The target was a secreted protein from Bacteroidales.

Target sequence: MKQLILSLLLAVCTVCNAQTNHMKFKGIPIEGTLDSFVQKLKSKGFTYLGQQDGMALLKGEFAATKGCTVGVARFSDRDQVNLVAVIFPEEESWSGITKSYYTLKDMLTEKYGTPECIEEFSDRTPSDDFLKFHALLREECHYVSEFSCENGKIQLTMKKQDYNSAAVILRYIDKANADETRKKVMDDL

Starting minibinder sequence: MKEEKTEEFLEELLESLLLDLIDAYKSGKNGGSSDKSIIKAFLKIFKKYLKKFDKFYKKYLEEEEK

In silico complex, binder last:
């Protein structure tokens, strides 16, 4: 009885060790087909907005914030989910977007530890918040925090969305998917 | 002191405005936007900067009264 149970447990452990671990978004592993991932997000209360060029967009609540847009992208050469991004509600001021950015950075730091980060302007730092925001809109402001996780990385950034607005973007970068892309490139060299 | 800070800020604000207009034009052309859409973006940029100038002018008048 004990030896049979131990043998079954060893067989299960061997199978589990052969499986690739993926980063999870809302408890959903970042793998599988785009449509399958979208259906799982819909079951968690997200509203499907459409799909174009291998990216699906959904709208819903994320991190206690309503009105987030979730982007799910597949690889260009196959129907396999590669990456997930969350676009937080748009902000039209430096104070608005930095409040959003640092609120999320603080929570992510508590969960994952101190990030590697860059917080700089391409030229000199503008003297005024209005000018800082417009530098951001011209893509002359670079705020990035990168958190290391067991199965990948989480990137927090601020990015222009429109001529007058920017948003905080959170990217889930799955290690297994990134390693697969790297292996394909290395095999060709 | 006050004049130098004001002059530097006004120059910085003017430069930022010109850069925003140039960026909006280039981004619009590269993205295939219509001329109407680009002109609309210009008008919204001008509106934002006029509001900023107005706020700065009001703050300047308050400082002068002290």
């Amino acid at each position: 009885m004990k030896q049979l149970i131990l043998s079954l447990l060893l067989a299960v452990c061997t199978v589990c060790n052969a499986q690739t671990n993926h980063m999870k978004f809302k408890g959903i592993p970042i793998e599988g087909t785009l449509d399958s991932f979208v259906q799982k997000l819909k079951s968690k209360g997200f509203t499907y907005l459409g799909q174009q060029d291998g990216m699906a967009l959904l709208k819903g609540e994320f991190a206690a914030t309503k009105g987030c847009t979730v982007g799910v992208a597949r690889f260009s050469d196959r129907d396999q989910v590669n990456l997930v991004a969350v676009i937080f509600p748009e902000e039209e001021s430096w104070s608005g977007i930095t409040k959003s950015y640092y609120t999320l950075k603080d929570m992510l730091t508590e969960k994952y530890g101190t990030p590697e980060c860059i917080e700089e302007f391409s030229d000199r730092t503008p003297s005024d918040d209005f000018l800082k925001f417009h530098a951001l809109l011209r893509e002359e402001c670079h705020y990035v925090s990168e958190f290391s996780c067991e199965n990948g990385k989480i990137q927090l950034t601020m990015k222009k969305q429109d001529y007058n607005s920017a948003a905080v973007i959170l990217r889930y970068i799955d290690k297994a998917n990134a390693d697969e892309t790297r292996k394909k490139v290395m095999d060709d060299l | 002191m006050k004049e130098e800070k004001t002059e530097e800020f006004l120059e910085e604000l003017l430069e930022s405005l010109l850069l925003d207009l140039i960026d909006a034009y280039k981004s619009g052309k590269n993205g295939g936007s219509s001329d109407k859409s680009i002109i609309k973006a210009f008008l919204k940029i001008f509106k934002k900067y006029l509001k900023k100038f107005d706020k700065f002018y009001k703050k300047y008048l308050e400082e002068e009264e002290k």

All structures and effects on binding described here were computed, and none was measured.

## Trial 1: Position 20

The substitution D20S, in the binder's first helix, was predicted to be beneficial. Asp20 had rested against target His134 and Arg138, with a hydrogen bond to the histidine and a salt bridge to the arginine. Ser20 made only a hydrogen bond to Arg138, which suggested that a small polar group suited this site better than a charge pair. The variant became the parent sequence.

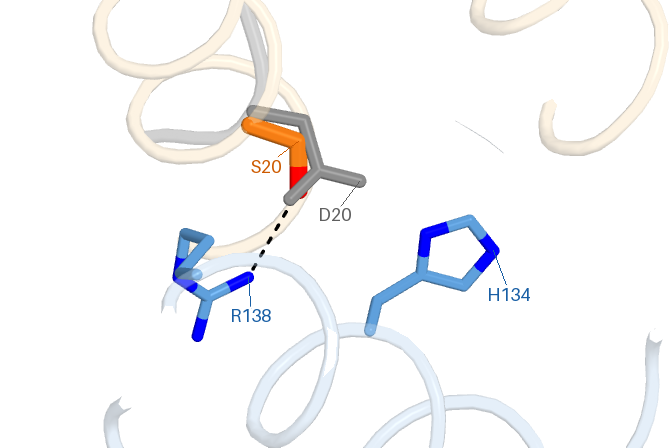
D20S beside target His134 and Arg138, with the old side chain in gray, the new one in orange and target residues in blue. The close-ups each come from a single predicted structure, whose polar contacts are dashed; the description keeps to bonds found in a majority of the models.

## Trial 2: Positions 9 and 52

Together, F9Y in the first helix and K52H in the second were computed to be favorable, and both were kept. Tyr9 preserved the phenylalanine's packing against target Asp128 and Leu131, reached Ser127 and added a hydrogen bond to Asp128. His52 stayed against target Phe130 but gave up the lysine's salt bridge to Asp128. Binder Lys44 and Lys48 also gained contacts, and neither substitution could be credited alone.

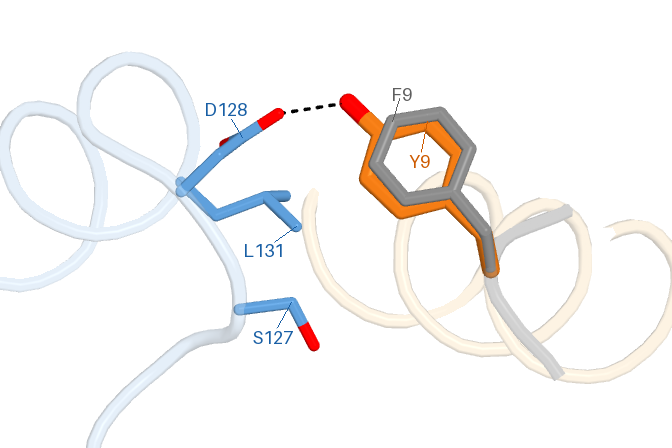
F9Y with target Ser127, Asp128 and Leu131.

## Trial 3: Positions 12 and 45

The pair E12F and I45L was predicted to be deleterious and was discarded. In the first helix, Phe12 still touched target Leu131, but its ring could not replace the glutamate's hydrogen bonds to Ser127. In the second, Leu45 met target Tyr163, whereas Ile45 had only grazed Asn164. The lost hydrogen bonds were a plausible cause, although the substitutions were not tested separately.

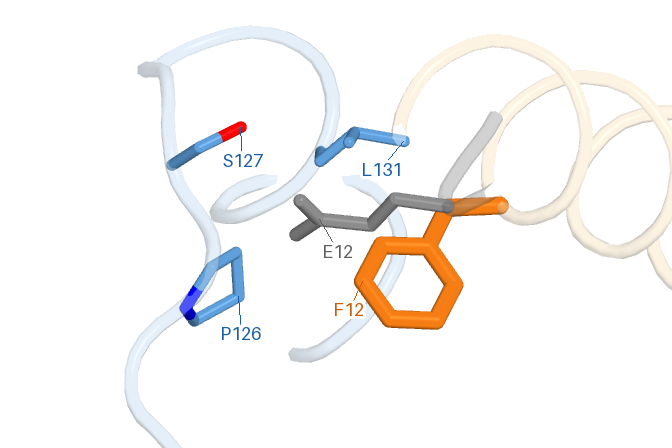
E12F with target Pro126, Ser127 and Leu131.

## Trial 4: Position 42

F42L, in the second helix, was computed to be favorable and joined the parent sequence. Neither phenylalanine nor leucine made lasting contact with the target, and binder Lys44 lost a salt bridge to target Asp162. The contacts therefore did not explain the gain.

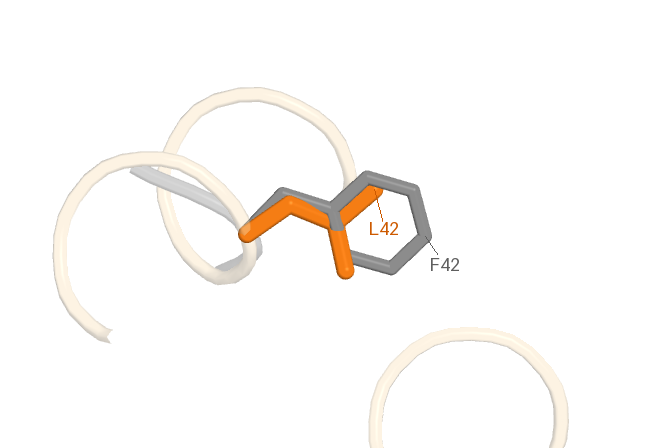
F42L, with no target residue near enough to be drawn.

## Trial 5: Position 16

A strongly deleterious effect was predicted for S16V, in the first helix. Ser16 had formed hydrogen bonds to target Arg138 through both its backbone and its side chain. Valine, which has no hydroxyl, lay against target Leu131 and His134 instead, and binder Glu12 lost its hydrogen bonds to target Ser127. Nonpolar packing apparently could not replace these polar links, and Ser16 stayed.

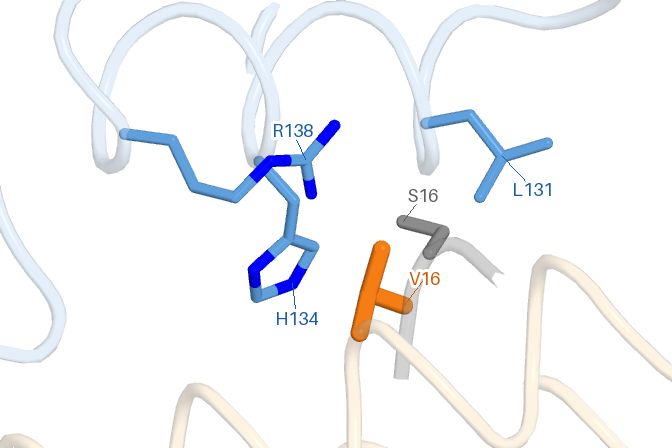
S16V among target Leu131, His134 and Arg138.

## Trial 6: Position 9

Y9A was computed to be unfavorable and was not retained. Removing the ring abolished this position's contacts with target Ser127, Asp128 and Leu131, and binder Leu13 lost touch with target Phe130. A new hydrogen bond from binder His52 to Asp128 seemed too little to compensate.

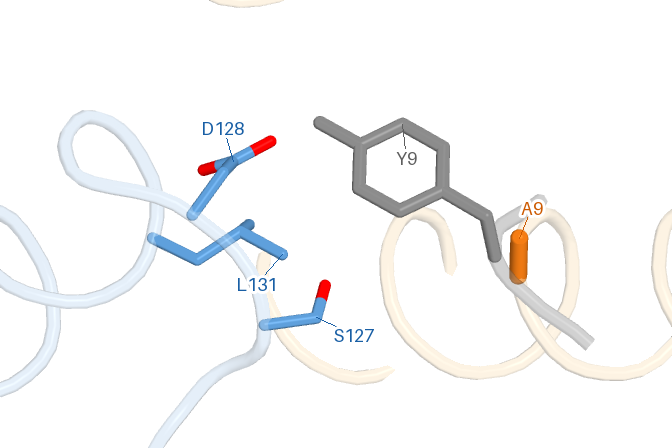
Y9A beside target Ser127, Asp128 and Leu131.

## Trial 7: Positions 9 and 41

Combining Y9F with A41K was predicted to be neutral, so the parent sequence stood. Phe9 lost the hydrogen bond to target Asp128 and only brushed the patch that tyrosine had covered, while binder His52 bonded to Asp128. In the second helix, Lys41 leaned on target Tyr163 as alanine had. The tyrosine hydroxyl may thus have been dispensable, unless Lys41 masked its loss.

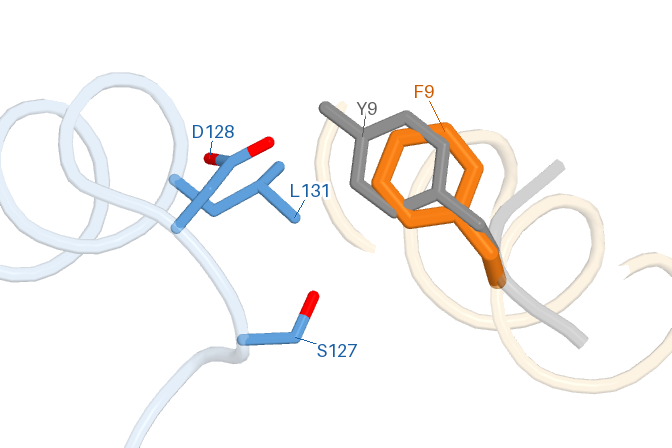
Y9F near target Ser127, Asp128 and Leu131.

## Trial 8: Positions 16 and 27

S16Y and S27A, both in the first helix, were jointly computed to be unfavorable and were dropped. Tyr16 spread across target Leu131, His134, Ala135 and Arg138 without the serine's hydrogen bonds. Binder Ser20 also lost its bond to Arg138, and binder Asp23 its salt bridge to target Lys160. Ala27 gave up only a faint contact with Lys160, making the tyrosine the likelier cause.

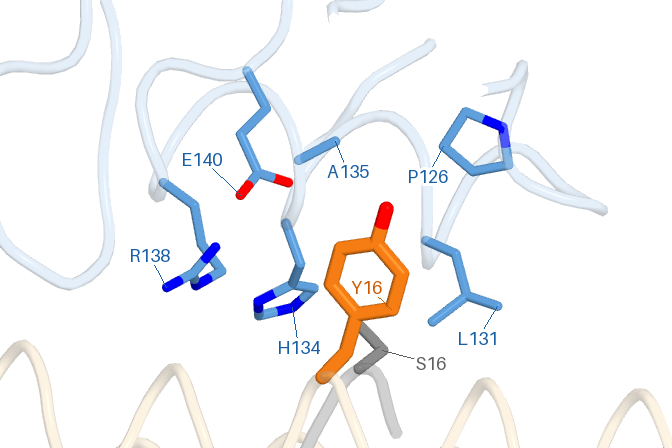
S16Y among target residues including Leu131, His134, Ala135 and Arg138.

## Trial 9: Position 48

K48I, in the second helix, was predicted to be strongly deleterious. Lys48 had donated a hydrogen bond to the backbone of target Glu92, which an isoleucine side chain cannot do. The variant could not be placed reliably on the target, so that explanation remained an inference. The lysine was kept.

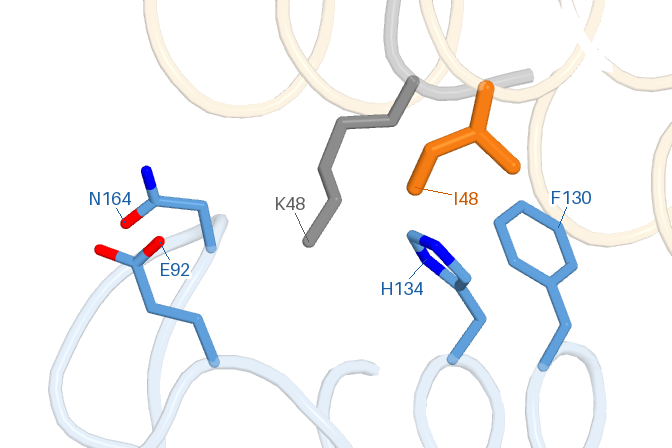
K48I laid onto the parent's pose, with target Glu92, Phe130, His134 and Asn164.

## Trial 10: Position 41

The effect of A41T was predicted to be neutral, and Ala41 remained. Threonine rested against target Tyr163, just as alanine and lysine had. This contact appeared to accept side chains of quite different size and polarity.

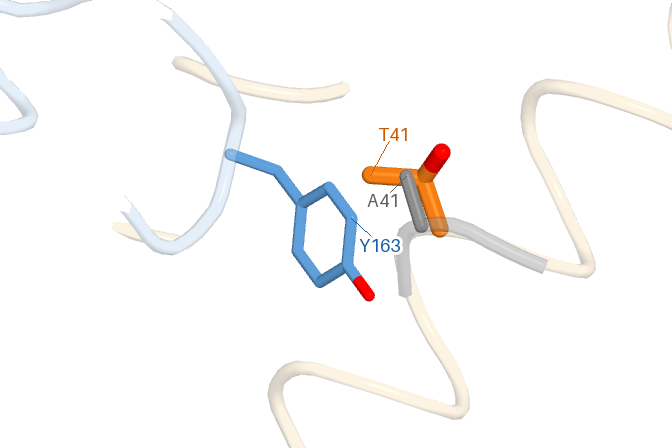
A41T beside target Tyr163.

## Trial 11: Position 16

S16Q was computed to be highly unfavorable and was rejected. The parent's serine had hydrogen-bonded to target Arg138, but no dependable model of the complex emerged with glutamine. Because glutamine can also form hydrogen bonds, polarity alone seemed insufficient. The site probably favored a hydroxyl held close to the backbone.

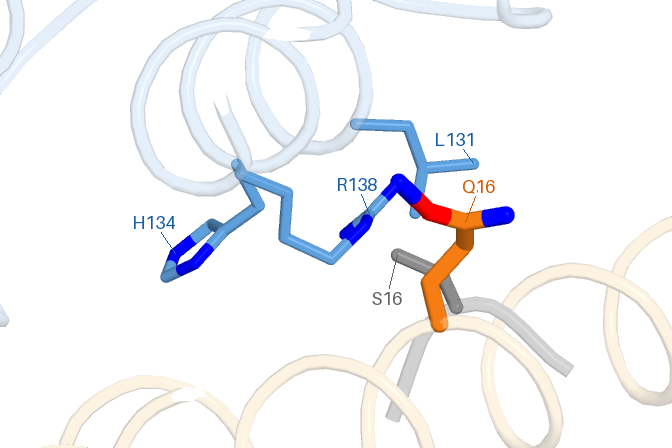
S16Q with target Leu131, His134 and Arg138.

## Trial 12: Positions 41 and 44

A41G with K44P was predicted to be deleterious, and neither was kept. Gly41 retained little of the alanine's contact with target Tyr163, while Pro44 touched that ring as lysine had. Glycine is flexible and proline lacks the amide hydrogen used in helical hydrogen bonds, so either may have destabilized the second helix.

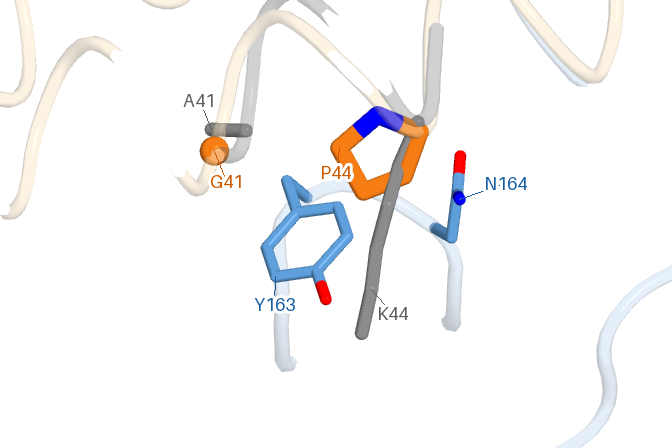
K44P and A41G with target Tyr163 and Asn164.

## Trial 13: Position 27

S27E was predicted to be neutral and was not adopted. Glu27 formed a salt bridge with target Lys160, which serine had scarcely reached. Surface charge pairs often yield little because both partners already interact well with water, and that may have applied here.

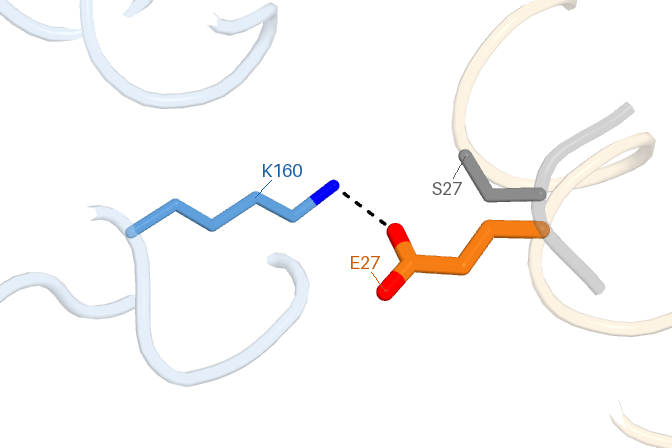
S27E beside target Lys160.

## Trial 14: Position 52

For H52D, the computed effect was strongly unfavorable, and the histidine stayed. His52 had lain against target Phe130, whereas the variant's position on the target was uncertain. Lysine and histidine had both offered surface for packing on that ring. Aspartate offered less and may also have been repelled by nearby target Asp128.

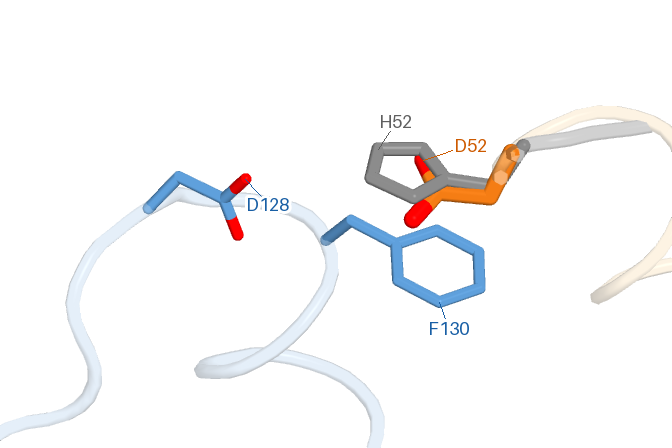
H52D laid onto the parent's pose, with target Asp128 and Phe130.

## Trial 15: Position 13

L13E, in the first helix, was predicted to be severely deleterious and was discarded. Leu13 had made a hydrophobic contact with target Phe130, and the variant gave no trustworthy arrangement from which to read new contacts. A carboxylate was probably a poor match for a nonpolar ring next to the target's acidic Asp128 and Asp129.

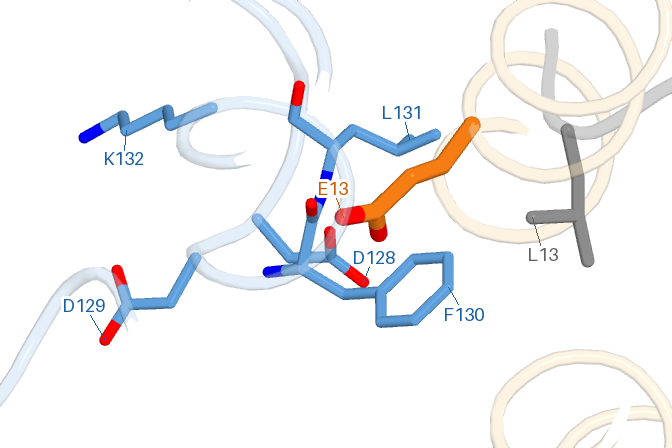
L13E laid onto the parent's pose, with target Asp128, Asp129, Phe130, Leu131 and Lys132.

## Trial 16: Positions 23 and 44

The combination of D23F and K44A was computed to be favorable, and both entered the parent sequence. Asp23, in the first helix, had touched target Arg138 and formed a salt bridge with Lys160. Phe23 instead packed against target Arg138, Glu139 and Lys160, plausibly using the hydrocarbon portions of these charged side chains. Ala44 kept the lysine's contact with target Tyr163. The share owed to each substitution was unresolved.

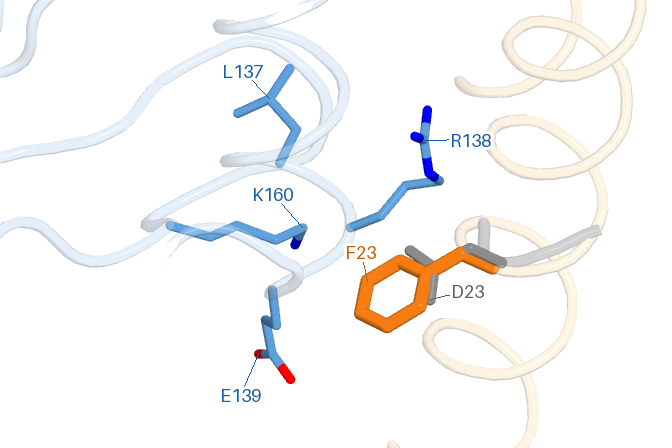
D23F among target Leu137, Arg138, Glu139 and Lys160.

## Trial 17: Positions 20 and 23

S20Q together with F23Y was predicted to be strongly deleterious, leaving the parent sequence unchanged. Ser20 had hydrogen-bonded to target Arg138 and Phe23 had packed against it, but the variant could not be positioned with confidence. Both substitutions enlarged side chains one helical turn apart, so crowding by either was a possible cause.

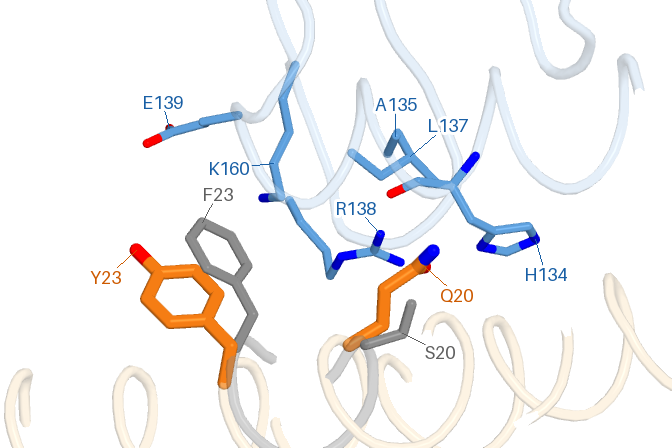
F23Y and S20Q laid onto the parent's pose, with target residues including His134, Arg138, Glu139 and Lys160.

## Trial 18: Positions 9 and 16

Y9T with S16A was computed to be highly unfavorable and was rejected. The binder adopted a different pose, in which neither new residue held a stable contact. Losing both the ring against target Ser127, Asp128 and Leu131 and the hydroxyl bonded to target Arg138 probably left the first helix poorly anchored.

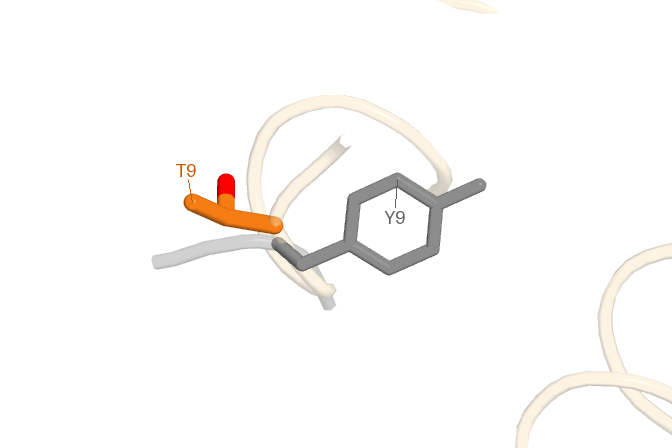
Y9T, with the parent binder laid onto the new pose and no target residue near enough to be drawn.

## The resulting design

The best design came from trial 16 and carried F9Y, D20S, D23F, F42L, K44A and K52H. Together these were predicted to be strongly beneficial relative to the starting sequence, and the interface was modelled with confidence.

Final sequence: MKEEKTEEYLEELLESLLLSLIFAYKSGKNGGSSDKSIIKALLAIFKKYLKHFDKFYKKYLEEEEK

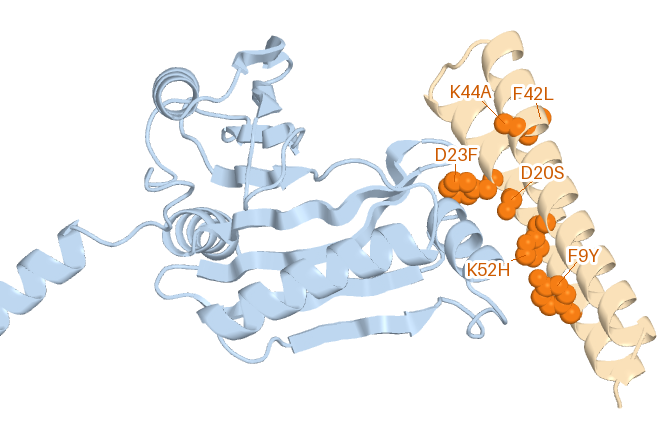
The final complex, with the target in pale blue, the binder in pale orange and side chains that differ from the start as orange spheres.

## What the predictions favored

The binder's first helix carried most of the interface. The predictions favored an aromatic ring at position 9 and a hydrogen-bonding glutamate at 12, facing the target patch of Ser127, Asp128 and Leu131. Around target Arg138, they favored serine at 20 and especially at 16, accompanied by Leu19, which was never varied, and Phe23, which arrived in a pair of substitutions. Target Phe130 was met by uncharged packing partners: binder Leu13, His52 and the unvaried Tyr49.

In the second helix, lysine was preferred to isoleucine at 48, although it was not among the final contacts, and leucine to phenylalanine at 42. Alanine sufficed at 41 and 44 against target Tyr163.

The predictions argued against replacing Ser16, shrinking position 9 or placing acidic residues at 13 or 52. Paired substitutions also cast doubt on phenylalanine at 12, enlargement at 20 and 23, and glycine or proline in the second helix. Salt bridges alone were a poor guide, since those at 20, 23 and 52 disappeared in favorable trials and the one added at 27 brought no predicted benefit.